# Mutations at the interface of a nanobody designed against wheat ubiquitinyl hydrolase 1

The target, ubiquitinyl hydrolase 1 from Triticum (possibly a single domain): MFIIFLQINLQQGIHNTNEINKKFEHKNRLDKKDLVMLPVLDCDNVNNREGGRHYWVFNINLRDGRFEVLDSNRKLEDVDLMDTASTIVGAVCQLWRKHYPKQSIEHFQIIDIDVPKQISK

The starting binder, a 119-residue nanobody: DVQLVESGGGLVQAGGSLRLSCAASGFTFSNYDMYWGRQAPGKGREWVSGILSIGYITAYASSVKGRFTISRDNAKNTLYLQMNNLKPEDTALYYCARVDEGFPPIRYWGQGTQVTVSS

Predicted structure:
């Protein structure tokens, strides 16, 4: 399992692209992992990194050949979650082509994974 | 001008099948992620399925997974939705949408095609 933290601005997309590119470099052999886990912090304001309000998880599941979305409050029917997930998939696929051209992930399906509900009152 | 024209809707009995098409023009179709959405009478719009511009990456709402199949033909600038084992709750106006880069969400969709599923 390999962990890559993402910060995403809900108005502009992924904030920390340079850090993510370094984590995808071939020396890290992501193509040999069963799972690449990407914890995601959603930021609710343009250019406000301290405005992050929601954590969820995006996985590249190489063992099962799928992208996984794990959010305690939302499913892919939520257009905002789906838009964010598709943005992450686009960026991931571009980096994968760059660093791991011999092993395609562009046939994976995006699925949501059931997680225990967060009871918030 | 961006145009999205849906077709293939109609009246069908429960358990039946329909194939929807969305003809796209006025933009480079292959560069854009595409969605199908639907709106039932008296309800808000619901995202149904998406297909990314990269490869054949797809996603489905839980209510249609296993029954609906999204696909695209970039050479024909056309998006498809194969709907099998239709249920009365699938009755809705179905529309395709082009997904713009960045946030906010979807900016361009067609007028829709009506699907009516009788029991």
């Amino acid at each position: 399992m390999f962990i890559i933290f993402l910060q995403i601005n809900l108005q502009q997309g992924i904030h920390n692209t340079n850090e993510i590119n370094k984590k995808f470099e071939h020396k890290n052999r992501l193509d040999k992992k069963d799972l690449v886990m990407l914890p995601v912090l959603d930021c609710d304001n343009v250019n406000n990194r301290e405005g992050g309000r929601h954590y969820w998880v995006f996985n590249i599941n190489l063992r099962d050949g799928r992208f996984e979305v794990l959010d305690s409050n939302r499913k892919l029917e939520d257009v905002d979650l789906m838009d964010t997930a598709s943005t992450i998939v686009g960026a991931v696929c571009q980096l994968w082509r760059k660093h791991y051209p011999k092993q395609s992930i562009e046939h994976f399906q995006i699925i949501d994974i059931d997680v225990p509900k967060q009871i918030s009152k | 001008d961006v145009q999205l024209v849906e077709s293939g809707g109609g009246l069908v009995q429960a358990g039946g099948s329909l194939r929807l098409s969305c003809a796209a023009s006025g933009f480079t179709f292959s560069n854009y992620d595409m969605y199908w959405g639907r709106q039932a009478p008296g309800k808000g719009r619901e995202w149904v399925s998406g297909i990314l511009s990269i490869g054949y990456i797809t996603a489905y709402a839980s209510s249609v997974k296993g029954r609906f199949t999204i696909s695209r033909d970039n050479a024909k600038n056309t998006l498809y939705l194969q709907m099998n084992n239709l249920k009365p709750e699938d009755t809705a106006l179905y529309y395709c949408a082009r997904v713009d880069e960045g946030f906010p969400p979807i900016r361009y969709w067609g007028q829709g095609t009506q699907v009516t599923v009788s029991s």

The site on the target comprised a helix carrying Met82, Asp83 and Val89, a loop and strand running from Glu106 to Ile110, and nearby residues. The binder's CDR2 spanned helix and strand, while CDR3 reached the helix and the target's Leu10 to Gly13 segment. Numbering is sequential along each chain and follows no antibody scheme. All structures and outcomes here were predicted by computation, and none was measured.

## 1. Tyr35 to Val

The Tyr35 to Val variant was predicted to perform far worse than the starting design. This CDR1 tyrosine had rested on target Met82 and hydrogen-bonded to Asp83. Valine is probably too short to replace those contacts, although the variant could not be placed reliably on the target.

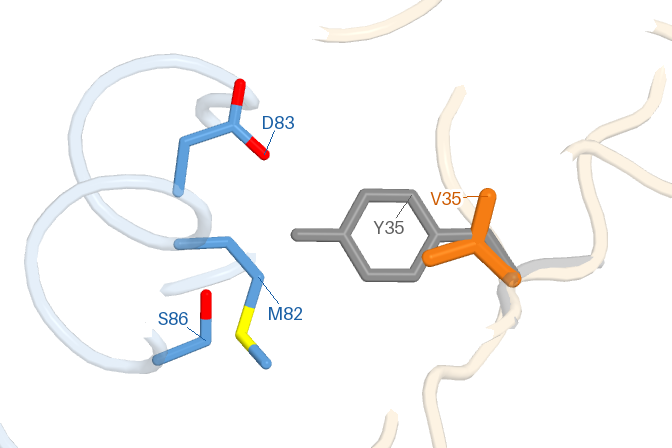
Tyr35 to Val, overlaid on the earlier pose, with the old side chain gray, the new one orange and target Met82, Asp83 and Ser86 blue. Dashes in these pictures mark polar contacts in a single prediction; a bond that most other predictions lack is treated as absent in the text.

## 2. Pro105 to Asn

In the model, the Pro105 to Asn form fared much worse than the best design so far. The CDR3 proline had lain against target Asp83. No dependable complex emerged with asparagine, and losing the rigid ring may have loosened the loop.

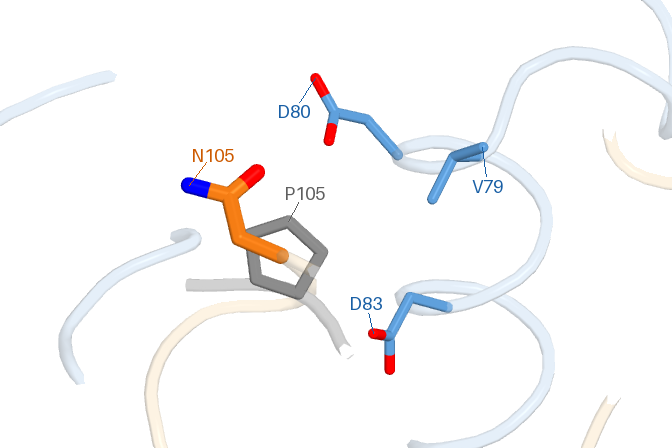
Pro105 to Asn, with target Val79, Asp80 and Asp83.

## 3. Ile54 to Val and Phe103 to Tyr

Together, Ile54 to Val and Phe103 to Tyr were predicted to make the binder less potent. Ile54 in CDR2 had contacted target Cys93 and Glu106, while Phe103 in CDR3 had covered target Leu10 to Gly13 and Thr87. The new binding geometry was uncertain, and this step alone could not separate the two mutations.

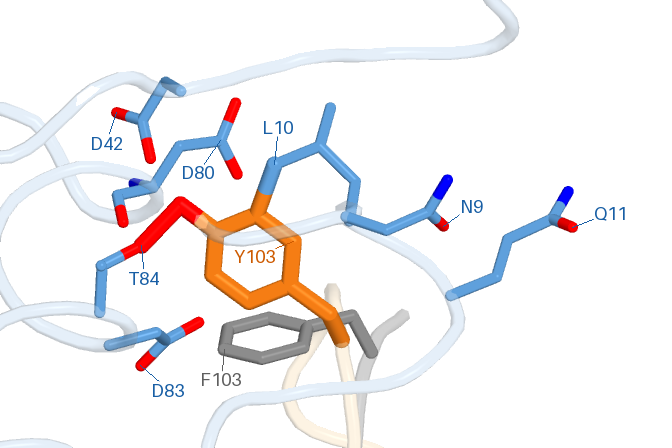
Phe103 to Tyr, with target residues including Leu10, Gln11, Asp42 and Asp83.

## 4. Tyr35 to Met and Phe103 to Thr

Against the best design so far, Tyr35 to Met with Phe103 to Thr lost heavily on predicted affinity. The pair removed aromatic rings from both target Met82 and the Leu10 to Gly13 segment. Either loss could have mattered, and the replacements could not be positioned with confidence.

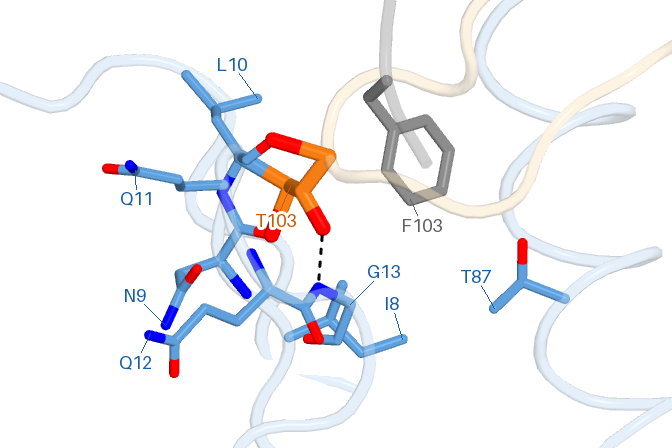
Phe103 to Thr, with target Ile8 to Gly13 and Thr87.

## 5. Leu52 to Met

With Leu52 to Met, the binder was expected to bind less tightly. The CDR2 leucine had sat against Ser86 and Val89 on the target helix. Methionine's contacts were unresolved, but this more flexible hydrophobic chain may fill the space less well than a branched one.

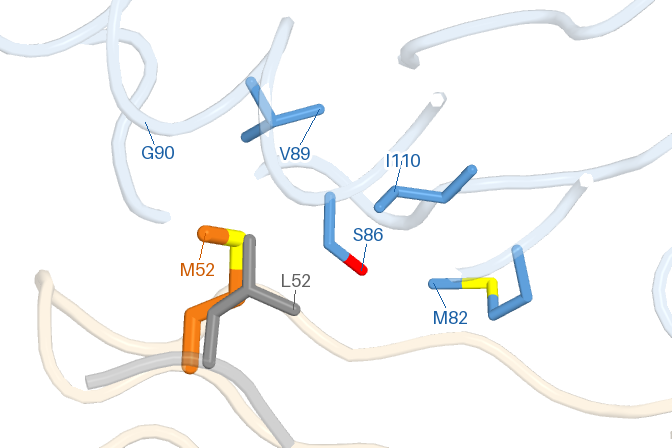
Leu52 to Met, with target Met82, Ser86, Val89, Gly90 and Ile110.

## 6. Tyr56 to Val and Ile57 to Leu

For Tyr56 to Val with Ile57 to Leu, computed binding was far lower. In CDR2, Tyr56 had formed a backbone-to-backbone hydrogen bond with target Glu106, and Ile57 had nestled among target Phe67, Val89, Glu106 and Ile110. The variant yielded no trustworthy structure, and either mutation could have disturbed this fit.

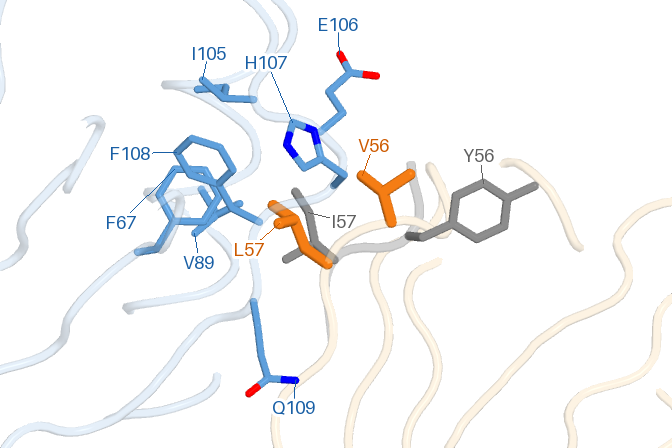
Tyr56 to Val and Ile57 to Leu, overlaid on the earlier pose, with target Phe67, Val89 and Ile105 to Gln109.

## 7. Gly55 to Thr

The Gly55 to Thr variant was predicted to perform far worse than the best design so far. This CDR2 glycine had only grazed target Glu106, and threonine's placement was uncertain, so contacts did not explain the loss. The loop may need a backbone conformation that glycine adopts most easily.

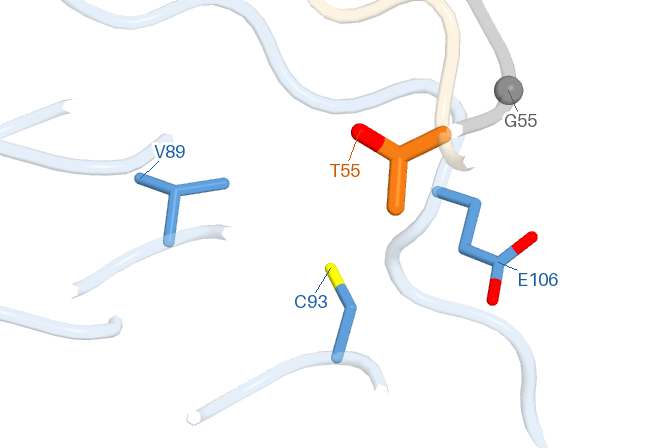
Gly55 to Thr, overlaid on the earlier pose, with target Val89, Cys93 and Glu106.

## 8. Gly55 to Leu

The Gly55 to Leu form also fared much worse in the model, again without a settled binding mode. A polar and a hydrophobic replacement had now both been costly, suggesting a constraint of space or backbone shape near target Glu106.

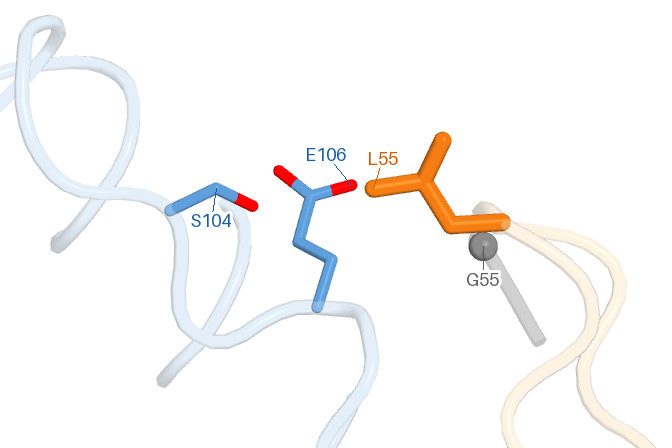
Gly55 to Leu, with target Ser104 and Glu106.

## 9. Tyr56 to Gly and Thr58 to Lys

Tyr56 to Gly with Thr58 to Lys was predicted to render the binder far less potent. The original residues had made backbone hydrogen bonds to target Glu106 and Ile110, respectively, and Thr58 had also bonded to target Gln109. The new contacts were unclear. Adding a flexible glycine or removing a strand-favoring threonine may have unsettled this pairing.

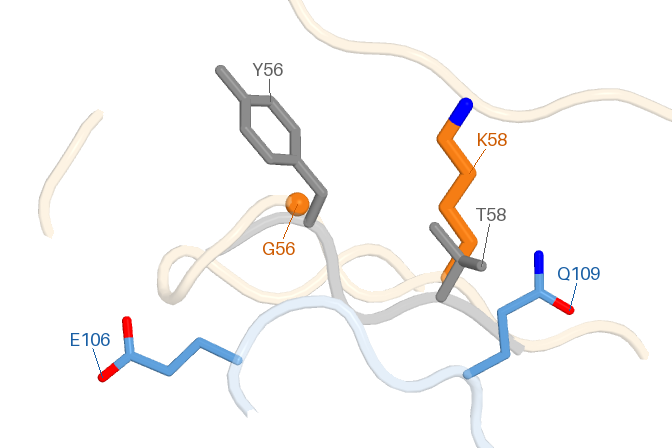
Tyr56 to Gly and Thr58 to Lys, with target Glu106 and Gln109.

## 10. Ile54 to Val

On its own, Ile54 to Val lost by a wide margin on predicted affinity. No reliable pose was obtained, but the shorter side chain may have reached target Cys93 and Glu106 less well. The loss had been milder in step 3, hinting that Phe103 to Tyr had partly compensated there.

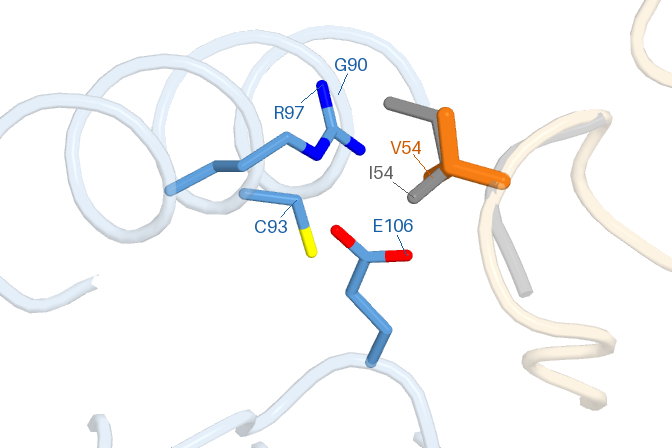
Ile54 to Val, with target Gly90, Cys93, Arg97 and Glu106.

## 11. Ile57 to Met

With Ile57 to Met, the binder was expected to bind much less tightly. The complex was poorly defined, but the result suggested that hydrophobicity alone was insufficient among target Phe67, Val89 and Ile110. The starting sequence remained the best design so far.

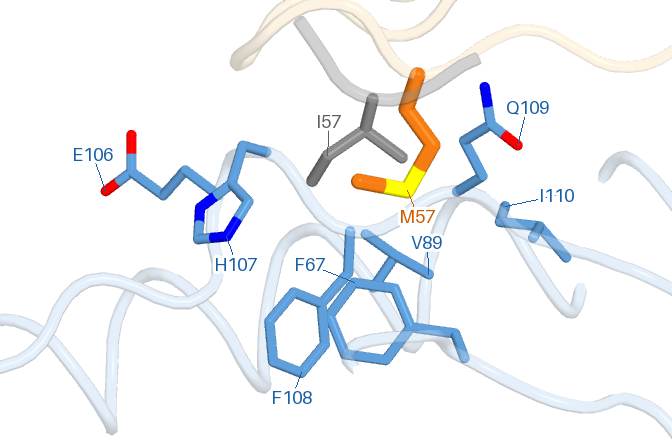
Ile57 to Met, with target Phe67, Val89 and Glu106 to Ile110.

## 12. Phe103 to Arg

For Phe103 to Arg, computed binding was far higher, and the mutation was carried forward. Phenylalanine had contacted target Leu10 to Gly13 and Thr87, whereas arginine lay only against Leu10, so packing did not explain the gain. A positive charge may suit the acidic target residues in this area, such as Asp42 and Asp83.

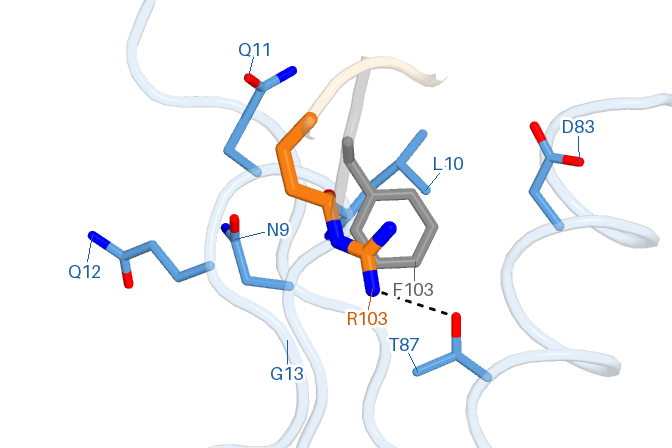
Phe103 to Arg, with target Asn9 to Gly13, Asp83 and Thr87.

## 13. Tyr56 to Asn and Arg107 to Leu

The variant combining Tyr56 to Asn and Arg107 to Leu was predicted to outperform the best design so far, and both mutations were kept. Asn56 preserved the backbone hydrogen bond to target Glu106, which evidently needed no aromatic ring. In CDR3, Arg107 had made no consistent contact, while leucine brushed the hydrophobic target Val79. Neither mutation could be credited separately.

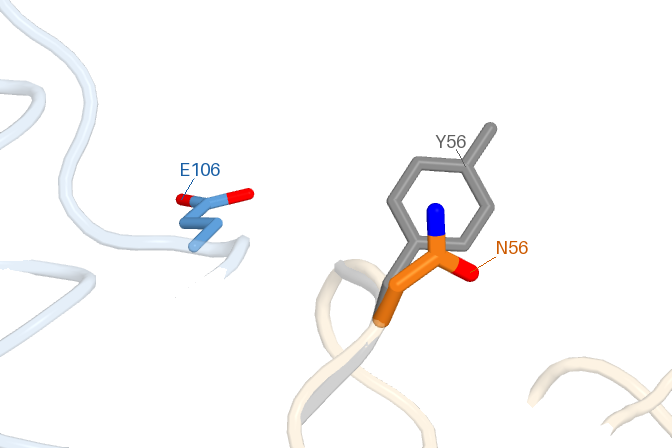
Tyr56 to Asn, with target Glu106.

## 14. Ile57 to Leu

In the model, the Ile57 to Leu form performed far worse than the best design so far. Leucine still touched target Phe67, Val89 and Glu106 but exchanged Ile110 for Phe108. Together with the methionine result, this suggested that isoleucine's particular branching fits the space between helix and strand.

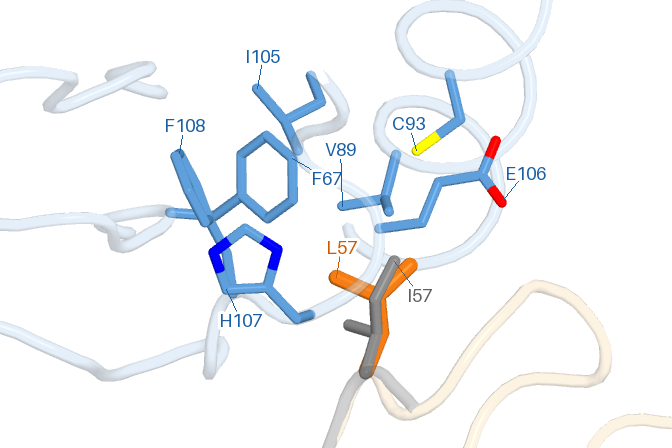
Ile57 to Leu, with target Phe67, Val89, Cys93 and Ile105 to Phe108.

## 15. Gly102 to Thr

Gly102 to Thr was predicted to leave the binder far less potent. The backbone of this CDR3 glycine had hydrogen-bonded to target Gln12. An added side chain may have crowded or reshaped the loop, though the variant's structure was too uncertain to tell.

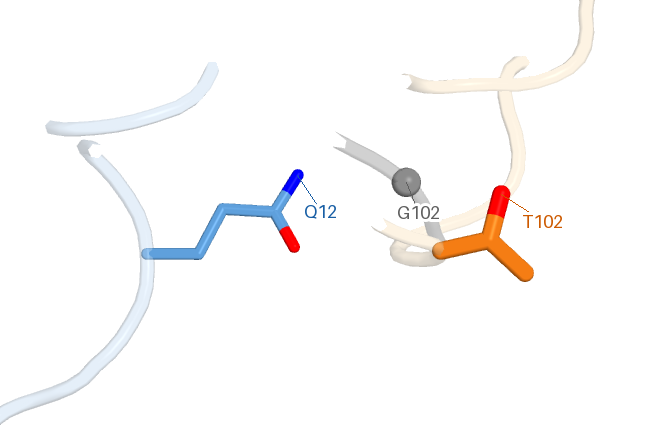
Gly102 to Thr, overlaid on the earlier pose, with target Gln12.

## 16. Glu101 to Thr

Against the best design so far, Glu101 to Thr won on predicted affinity and was retained. The CDR3 glutamate had lacked a stable contact, whereas threonine packed against target Asp83 and hydrogen-bonded to it. The binder's Gly102 backbone also gained a bond to Asp83, and Pro105 reached target Asp80. In exchange, binder Ser62 lost a hydrogen bond to target Glu77, and Arg103 left target Leu10. Removing a negative charge probably let CDR3 settle against the acidic helix.

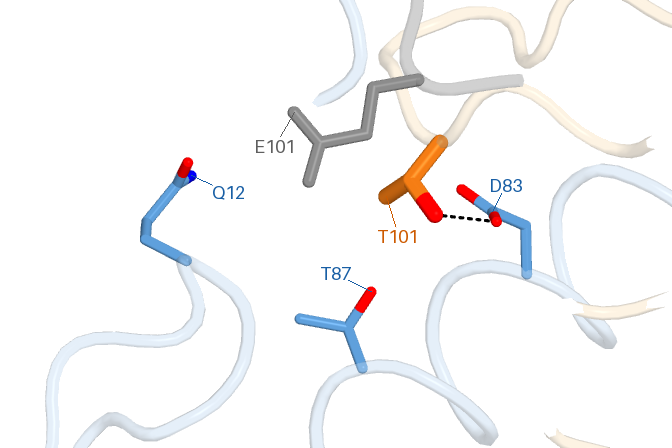
Glu101 to Thr, with target Gln12, Asp83 and Thr87.

## 17. Thr58 to Met

With Thr58 to Met, the binder was expected to bind about as tightly as the best design so far, and threonine was kept. Both residues made the backbone hydrogen bond with target Ile110. Methionine gained packing against target Gln109 while binder Tyr60 lost it, so the changes may have cancelled out.

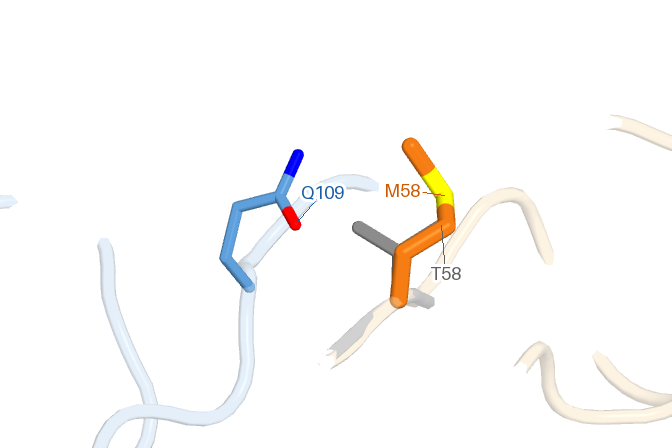
Thr58 to Met, with target Gln109.

## The best design overall

The top-ranked sequence: DVQLVESGGGLVQAGGSLRLSCAASGFTFSNYDMYWGRQAPGKGREWVSGILSIGNITAYASSVKGRFTISRDNAKNTLYLQMNNLKPEDTALYYCARVDTGRPPILYWGQGTQVTVSS

This design carried Tyr56 to Asn, Glu101 to Thr, Phe103 to Arg and Arg107 to Leu, and was predicted to bind far better than the start. In its confidently modelled complex, binder Arg103 formed a salt bridge with target Asp42 and a hydrogen bond to the Cys43 backbone. Binder Leu107 rested on target Val79.

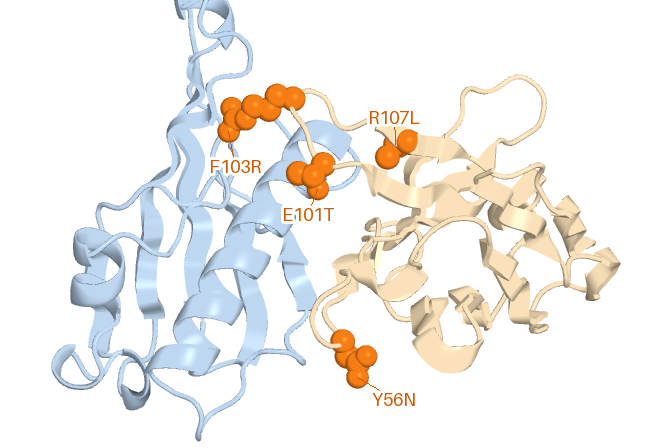
The final complex, with the target pale blue, the binder pale orange and side chains that differ from the start as orange spheres.

## What the target wants from a binder

The predictions favored a closely fitted, hydrophobic CDR2: Leu52 against target Ser86 and Val89, Ile54 against Cys93, and Ile57 among Phe67, Val89 and Ile110. Binder positions 56 and 58 bonded through the backbone and allowed some variation, accepting asparagine and methionine, respectively. The binder's aromatic Tyr35 and Trp47 covered target Val79 and Met82, although the framework tryptophan was never varied.

In CDR3, the predictions favored side chains suited to an acidic surface: a small, neutral hydrogen-bonding residue at 101 facing target Asp83, and arginine at 103 near target Asp42. They argued against an acidic residue at binder position 101, against replacing Tyr35, Gly55, Gly102 or Pro105, and against even conservative mutations of Leu52, Ile54 and Ile57.